# Residue Replacements in a Nanobody Directed at an ACT Domain-Containing Protein

## The target and its site

The target is an ACT domain-containing protein from an unclassified member of Candidatus Omnitrophota, and the chain used here may be one domain of it. ACT domains are small folds, often found as regulatory, ligand-binding units in metabolic proteins.

Target sequence: MIKNVMLGEEITITTRNKVGILADVAMMLANKGINIEAVLGYEVGITGKLLLITSANIIIINELRKKRYKLVKEREVILVDLENKPGALKVVATEMKENKIDIKYAYVTPCTCANKGSSRMVLQTSDNERAMVLLSKYTGE

The site combines a strand, N4 to L7, with a helix running from E129 to K137, flanked by loop residues such as D127 and T139. The target's V5, M6, L7, M132 and V133 offer apolar surface, whereas D127 and E129 carry negative charge.

The binder is a nanobody of 114 residues, numbered sequentially along the chain.

Starting binder sequence: QVQLVESGGGLVQAGGSLRLSCAASGSISNRQFEGWYRQAPGKQRELVAAITIKGKLIYADSVKGRFTLSRDNAKNTVYLQMNSLKPEDTAVYYCNVYEGRNYWGQGTQVTVSS

The two are predicted to dock like this:
Amino acid sequence: MIKNVMLGEEITITTRNKVGILADVAMMLANKGINIEAVLGYEVGITGKLLLITSANIIIINELRKKRYKLVKEREVILVDLENKPGALKVVATEMKENKIDIKYAYVTPCTCANKGSSRMVLQTSDNERAMVLLSKYTGE
Amino acid sequence: QVQLVESGGGLVQAGGSLRLSCAASGSISNRQFEGWYRQAPGKQRELVAAITIKGKLIYADSVKGRFTLSRDNAKNTVYLQMNSLKPEDTAVYYCNVYEGRNYWGQGTQVTVSS
Repeated sequence: MIKNVMLGEEITITTRNKVGILADVAMMLANKGINIEAVLGYEVGITGKLLLITSANIIIINELRKKRYKLVKEREVILVDLENKPGALKVVATEMKENKIDIKYAYVTPCTCANKGSSRMVLQTSDNERAMVLLSKYTGE
Repeated sequence: QVQLVESGGGLVQAGGSLRLSCAASGSISNRQFEGWYRQAPGKQRELVAAITIKGKLIYADSVKGRFTLSRDNAKNTVYLQMNSLKPEDTAVYYCNVYEGRNYWGQGTQVTVSS
């Protein structure tokens, strides 16, 4: 069910200039040859949020900060590589519940590799390092 | 390749202490955590203690306050100090490094007699 688990770094872009932010980011990444590994966009009140996993976060953060209207931060997340079959998410969710680890948010992206049977979950919890250790026992299943 | 060599297991009376050592060799450049698991007969392998690359210590509830995990980076060695041992601590103890996959030592037997 779980192919891999590790700590990763997620970029959060917070802005009131919500229209076009994904297009701006996608163009910037394409121009630099940087792959988007995962993305989530949503709104909280008048504020837009764009969350990214990339292959070169520091470059993207520096470019984004030049555009004046962006709060750009990195935060630790868990990256969970799942087999793309029924029950993969259940394993993650059940392990967090049984260990009383709060899931702050989670999102899943399609395969990020040549193996089309994989998905990547980006997982933010109340205790990411403990969650990673607990989930690692399912790798190789 | 990462190779892990455990030592320090043995027979001890309840209430006693043991210190396990795990020396790692090979390149360990991207480890996410390392530590100890144990497996009693007929049971699944369970986490005992781990230390993450950021230095966070994680213990199973059953060993908190009795076991202490430490790391000597110069010797590339982790230690498990096991105090106030109970018969239910009897198991094979495995050193572990997680670096995209699990690497395991050969296991060392700990037997706690009542």

In the starting model, F33 of CDR1 lay against target V133 and S136. In CDR2, T52 hydrogen-bonded to target E129, and K54 and K56 formed salt bridges with target E76 and D127. In CDR3, Y98 and N102 reached the strand and the end of the helix. All structures and outcomes below were computed by a structure prediction model, and none has been confirmed by experiment. Each replacement was made in the best design so far.

## F33->Y

Applied to the starting binder, F33->Y was predicted to be detrimental to binding the target, so the starting design was kept. Phenylalanine 33 had packed against target V133 and S136. Tyrosine kept both contacts, added M132 and hydrogen-bonded to S136. The extra contacts do not explain the result; one possible reason is the cost of placing a polar hydroxyl in a largely apolar contact.

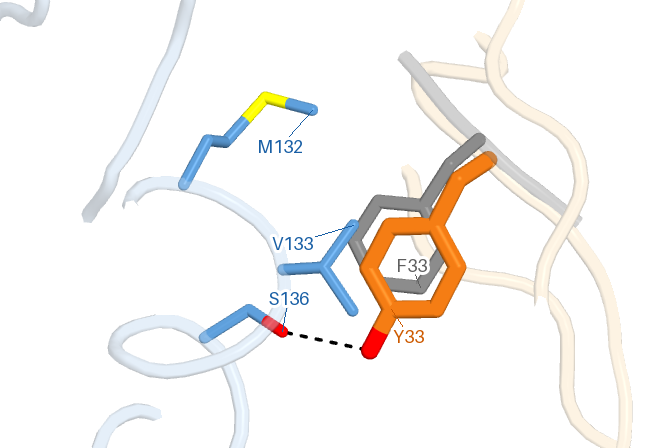
Close-up of F33->Y with target residues M132, V133 and S136; the old side chain is gray, the new one orange and the target's residues blue. Throughout, dashed lines are the polar contacts of just the one model drawn; some don't hold up in repeat predictions, and the text doesn't count them.

## K56->E

With K56->E made, the binder was expected to grip the target more loosely than the best design so far, which remained the starting one. Lysine 56, in CDR2, had paired with target D127 and packed on E129. Glutamate placed a negative charge near both acids, and repulsion probably contributed to the predicted loss. The modelled pose also shifted: binder Q32 lost its contacts with target M6, L7 and M132, while F33 and Y37 gained others.

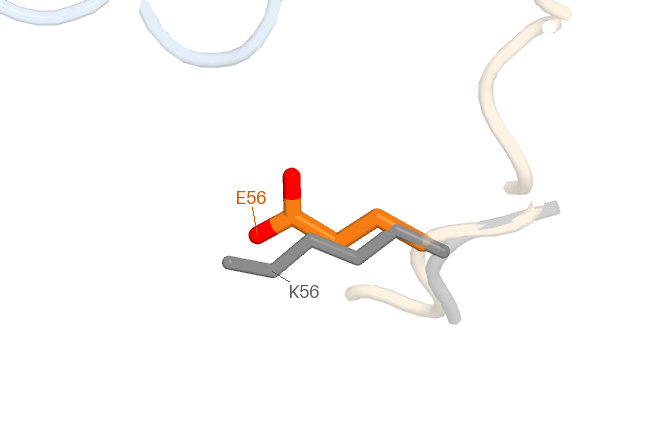
Close-up of K56->E, with the old binder laid onto the new pose and no target residue close enough to be drawn.

## Y98->W

Relative to the best design so far, Y98->W was predicted to bind worse, and it was not carried forward. Tyrosine 98, in CDR3, had hydrogen-bonded to target N4 and to the backbone of V5 while packing on V5, S136 and T139. Tryptophan preserved all of this except the bond to N4. Binder Q32 also lost its contacts with target M6 and L7. The missing hydrogen bonds may account for the poorer prediction.

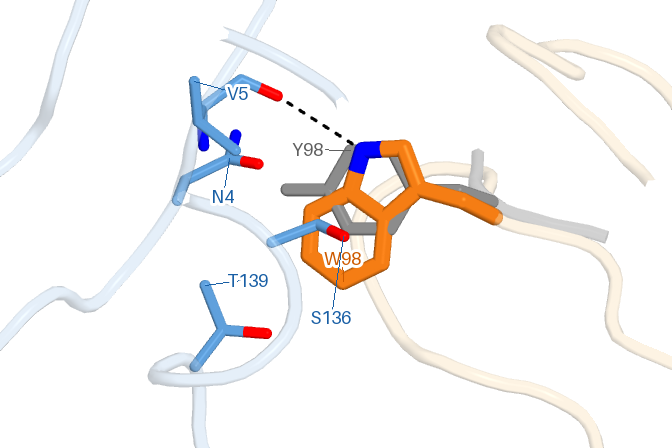
Close-up of Y98->W with target residues N4, V5, S136 and T139.

## F33->L

The F33->L variant was predicted to bind the target far worse, and the starting design still stood as the best. Phenylalanine 33 had rested on target V133 and S136. For the leucine variant the model gave no pose reliable enough to read contacts from. Leucine is apolar but smaller and lacks an aromatic ring, which suggests that apolar character alone was not sufficient here.

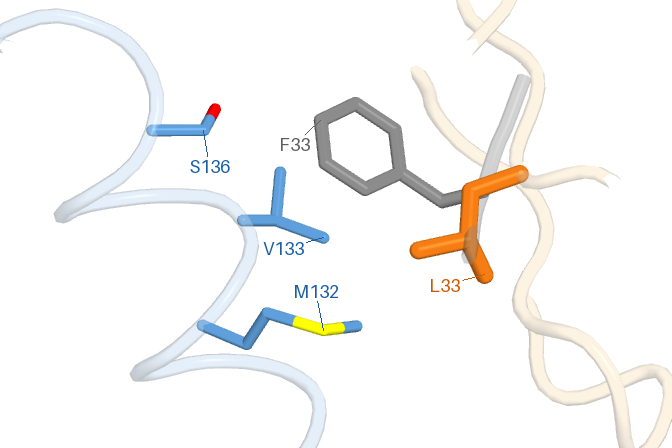
Close-up of F33->L, with the variant laid onto the earlier design's pose and target residues M132, V133 and S136 drawn.

## N102->H

Applied to this binder, N102->H was predicted to be strongly beneficial for binding the target, and it became the best design so far. Asparagine 102, in CDR3, had hydrogen-bonded to the backbone of target S136 and to T139. Histidine kept the backbone bond, exchanged the T139 bond for one to S136 itself, and packed against that serine. Its larger aromatic ring probably filled this end of the helix better, although binder A50 lost its contact with target V133.

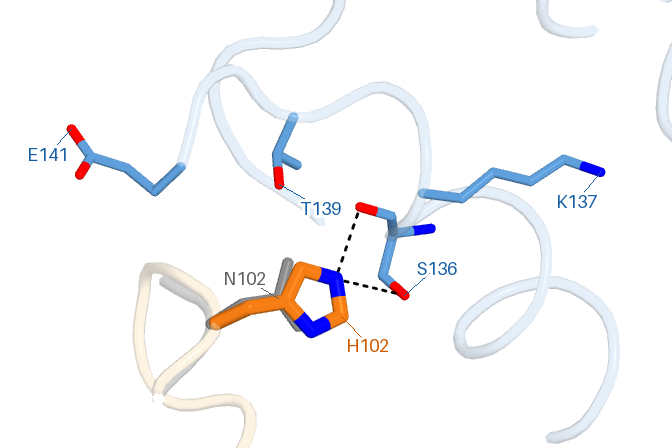
Close-up of N102->H with target residues S136, K137, T139 and E141.

## H102->L

With H102->L made, the binder was expected to grip the target far more loosely than the best design so far, so histidine was retained. Histidine 102 had both packed on target S136 and hydrogen-bonded to it. Leucine made only marginal contact with S136 and K137. The loss of the aromatic ring and its close contact is a likely reason, and the recovered packing of binder A50 on target V133 did not compensate.

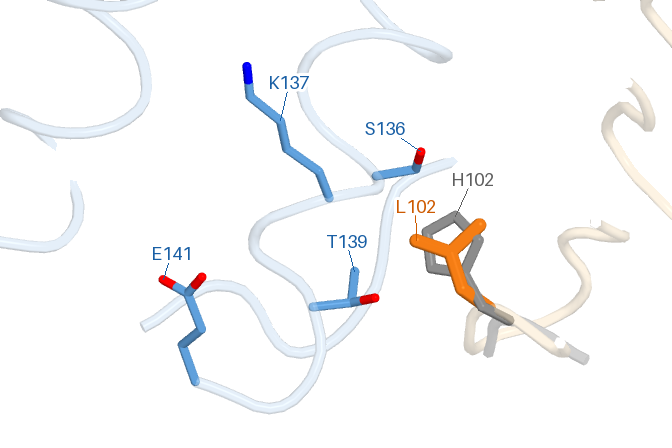
Close-up of H102->L with target residues S136, K137, T139 and E141.

## I58->L

Relative to the best design so far, I58->L was predicted to bind about the same, and the design with H102 was left unchanged. Isoleucine 58, in CDR2, packed on target R130 and V133, and leucine met the same two residues. The side chains are isomers of equal size and similar apolar character, which fits the absence of a clear difference.

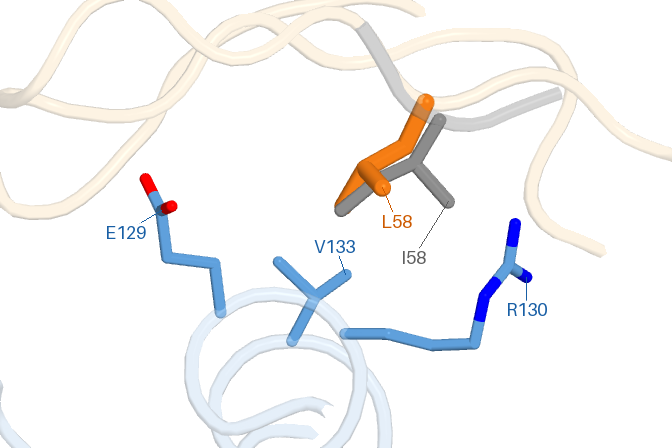
Close-up of I58->L with target residues E129, R130 and V133.

## G100->R

The G100->R variant was predicted to bind the target about equally, and it was not carried forward. Glycine 100, in CDR3, had come only marginally close to target K3 and N4. Arginine packed on N4, and binder A50 regained its contact with target V133. The added contact brought no clear predicted gain, perhaps because a long, charged side chain gains little from lying against one polar residue.

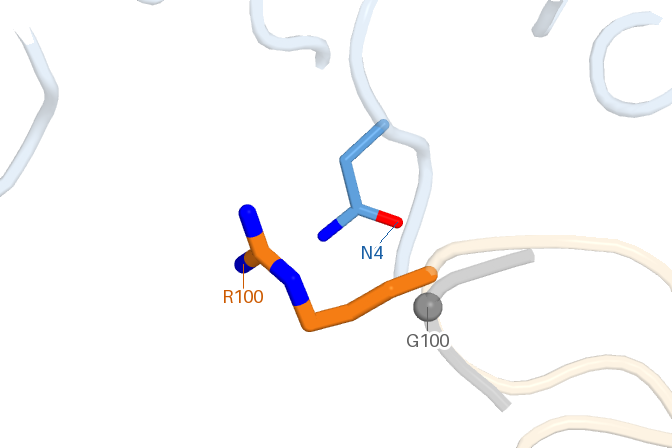
Close-up of G100->R with target residue N4.

## H102->F

Applied to this binder, H102->F was predicted to be beneficial for binding the target, and it replaced the histidine design as the best so far. Histidine 102 had relied on hydrogen bonds and packing at target S136. Phenylalanine gave up those bonds and packed on M132 and S136, where an apolar ring probably suits the methionine. The pose shifted as well: binder F33 gained contacts with target L7, E129 and M132, while Q32 lost its contacts with M6, L7 and M132. The predicted improvement may therefore owe as much to the new pose as to residue 102 itself.

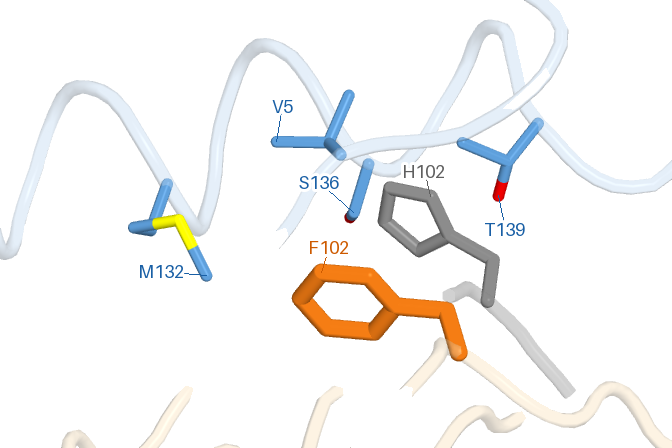
Close-up of H102->F, with the old binder laid onto the new pose and target residues V5, M132, S136 and T139 drawn.

## I53->F

With I53->F made, the binder was expected to grip the target more loosely than the best design so far, so the F102 design was kept. Isoleucine 53, in CDR2, had only skirted target L7 and E129. Phenylalanine packed on both and on M132. The contacts thus increased while the prediction worsened, and they do not explain why; crowding by the bulkier ring is one possibility.

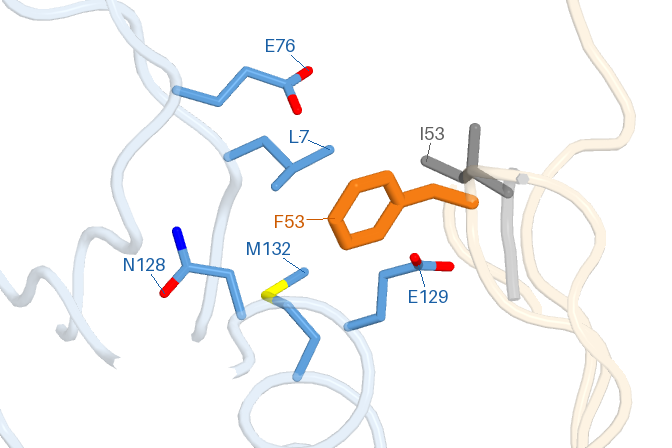
Close-up of I53->F with target residues L7, E76, N128, E129 and M132.

## T52->H

Relative to the best design so far, T52->H was predicted to bind far worse, and it was rejected. Threonine 52, in CDR2, had hydrogen-bonded to target E129 and packed on it. Histidine kept only the packing, and neighbouring K54 lost both its backbone hydrogen bond to E129 and its packing there. This weakened hold on E129 is the likeliest reason, despite a new contact between binder Y98 and target L7.

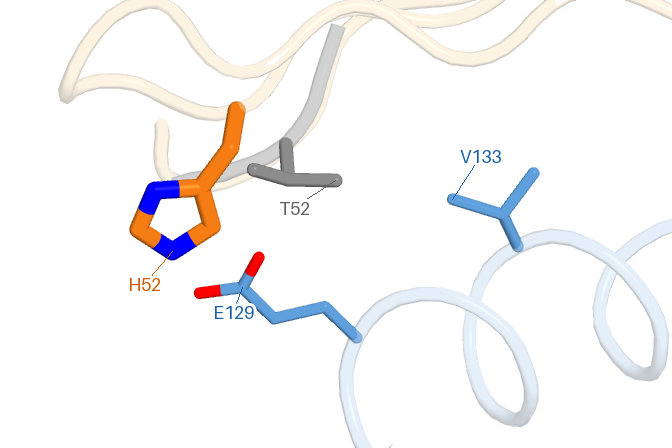
Close-up of T52->H with target residues E129 and V133.

## Y98->W, in the F102 design

The Y98->W variant, now tried in the shifted pose, was predicted to bind the target far worse, and tyrosine stayed. Tyrosine 98 had packed on target M6 and M132 and hydrogen-bonded to the backbone of L7. Tryptophan kept the packing but bonded to the backbone of V5 instead. Binder F33 lost target L7 and E129, and K54 lost its backbone bond to E129. The larger side chain probably disturbed the surrounding arrangement.

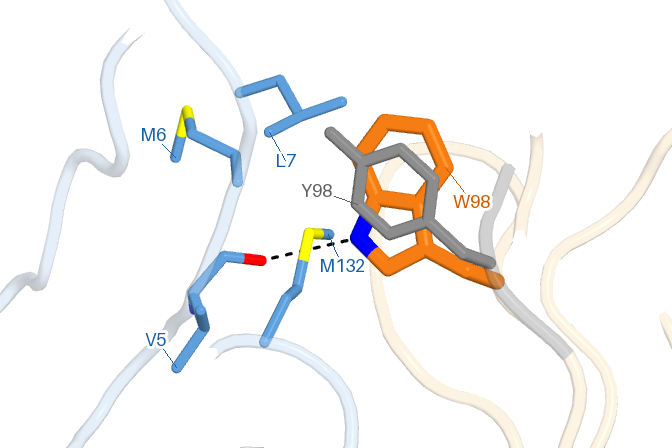
Close-up of Y98->W in the F102 design with target residues V5, M6, L7 and M132.

## K54->R

Applied to this binder, K54->R was predicted to be neutral for binding the target, and lysine was retained. Lysine 54, in CDR2, hydrogen-bonded through its backbone to target E129 and packed on it. Arginine kept both contacts and added salt bridges to E76 and E129. Both side chains are positively charged, which suits this acidic patch, but the additional pairing gave no clear predicted advantage.

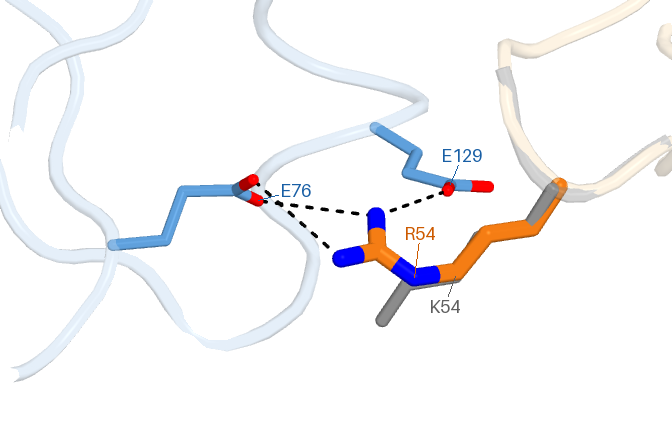
Close-up of K54->R with target residues E76 and E129.

## Y98->H

With Y98->H made, the binder was expected to grip the target far more loosely than the best design so far, which was left unchanged. Tyrosine 98 had packed on target M6 and M132 and bonded to the backbone of L7. Histidine kept only the M6 packing and bonded to N4 and the backbone of V5. Binder F33 also lost target L7 and E129. A smaller, more polar ring probably suits the two methionines less well.

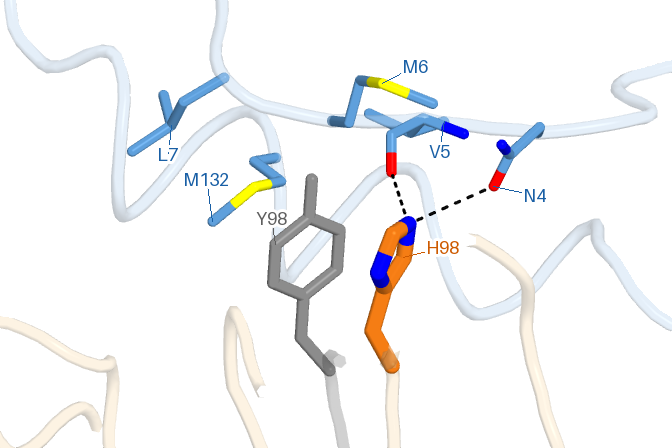
Close-up of Y98->H with target residues N4, V5, M6, L7 and M132.

## R101->N

Relative to the best design so far, R101->N was predicted to bind far worse, and it was not adopted. Arginine 101, in CDR3, had made only slight contact with target N4, whereas asparagine hydrogen-bonded to it. Binder K54 lost its backbone bond to target E129. That single loss hardly seems enough to explain so large an effect, and the cause remains unclear.

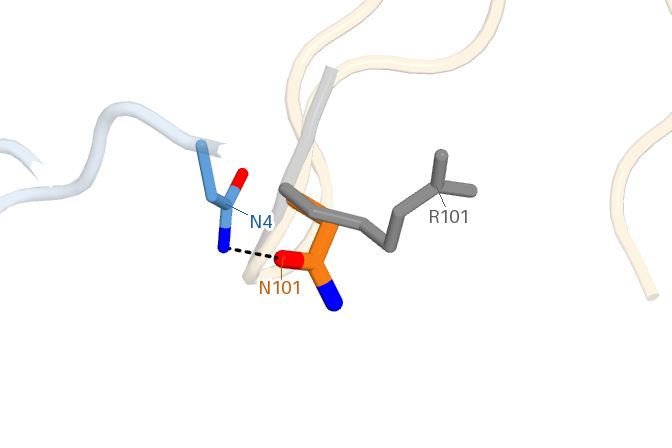
Close-up of R101->N with target residue N4.

## F33->S

The F33->S variant was predicted to bind the target far worse, and phenylalanine was kept. In the F102 design, F33 had packed on target L7, E129, M132 and V133. With serine, the model produced no dependable pose. Serine is small and polar, so it probably could not replace the broad apolar contact made by phenylalanine.

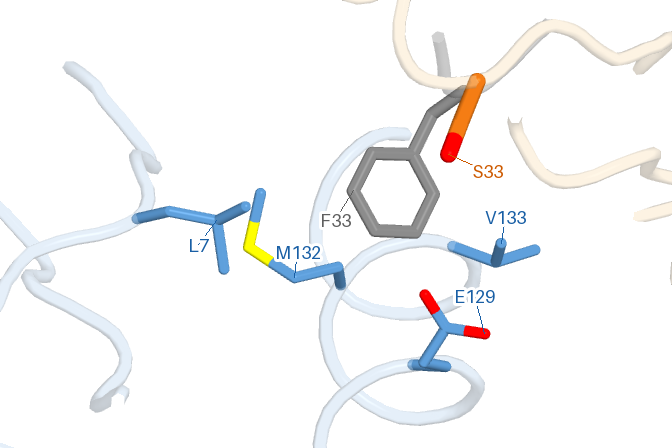
Close-up of F33->S, with the variant laid onto the earlier design's pose and target residues L7, E129, M132 and V133 drawn.

## The resulting design

The best design overall was the F102 design, which differs from the starting binder only by phenylalanine in place of asparagine at position 102. It was predicted to bind far better than the starting design, and its modelled interface was confident.

Final binder sequence: QVQLVESGGGLVQAGGSLRLSCAASGSISNRQFEGWYRQAPGKQRELVAAITIKGKLIYADSVKGRFTLSRDNAKNTVYLQMNSLKPEDTAVYYCNVYEGRFYWGQGTQVTVSS

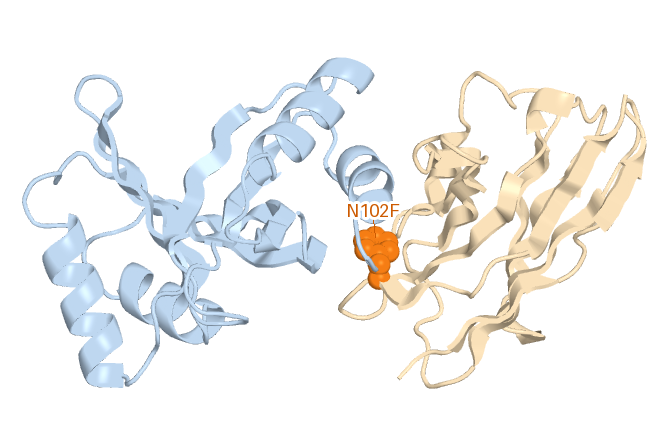
The whole final complex, with the target in pale blue, the binder in pale orange and the side chain that differs from the start as orange spheres.

## What this target wants from a binder

The predictions favor an aromatic, apolar centre framed by CDR2 contacts to acidic residues. At binder position 33, they favor phenylalanine, which covers target L7, M132 and V133 in the final model; tyrosine, leucine and serine were all predicted to fare worse. At position 102, they favor an aromatic ring beside target M132 and S136. Histidine was predicted to improve greatly on asparagine and phenylalanine to improve further, although with a shift in pose, while leucine did poorly. At position 98, tyrosine is preferred: tryptophan lost in both poses, and histidine lost in the later one.

Around the target's acids, threonine at position 52 is favored, probably for its hydrogen bond to E129, and histidine is best avoided. Position 54 accepts lysine or arginine. Position 56 favors lysine beside D127 over glutamate, whose negative charge is poorly suited to this patch.

Elsewhere, isoleucine and leucine appear interchangeable at position 58, and arginine at position 100 offers no clear benefit. Phenylalanine at position 53 is disfavored despite its added contacts, and arginine at position 101 appears worth keeping over asparagine even though its role is unexplained. More contacts did not reliably mean a better prediction; the favored replacements were those that placed a suitable ring at position 102.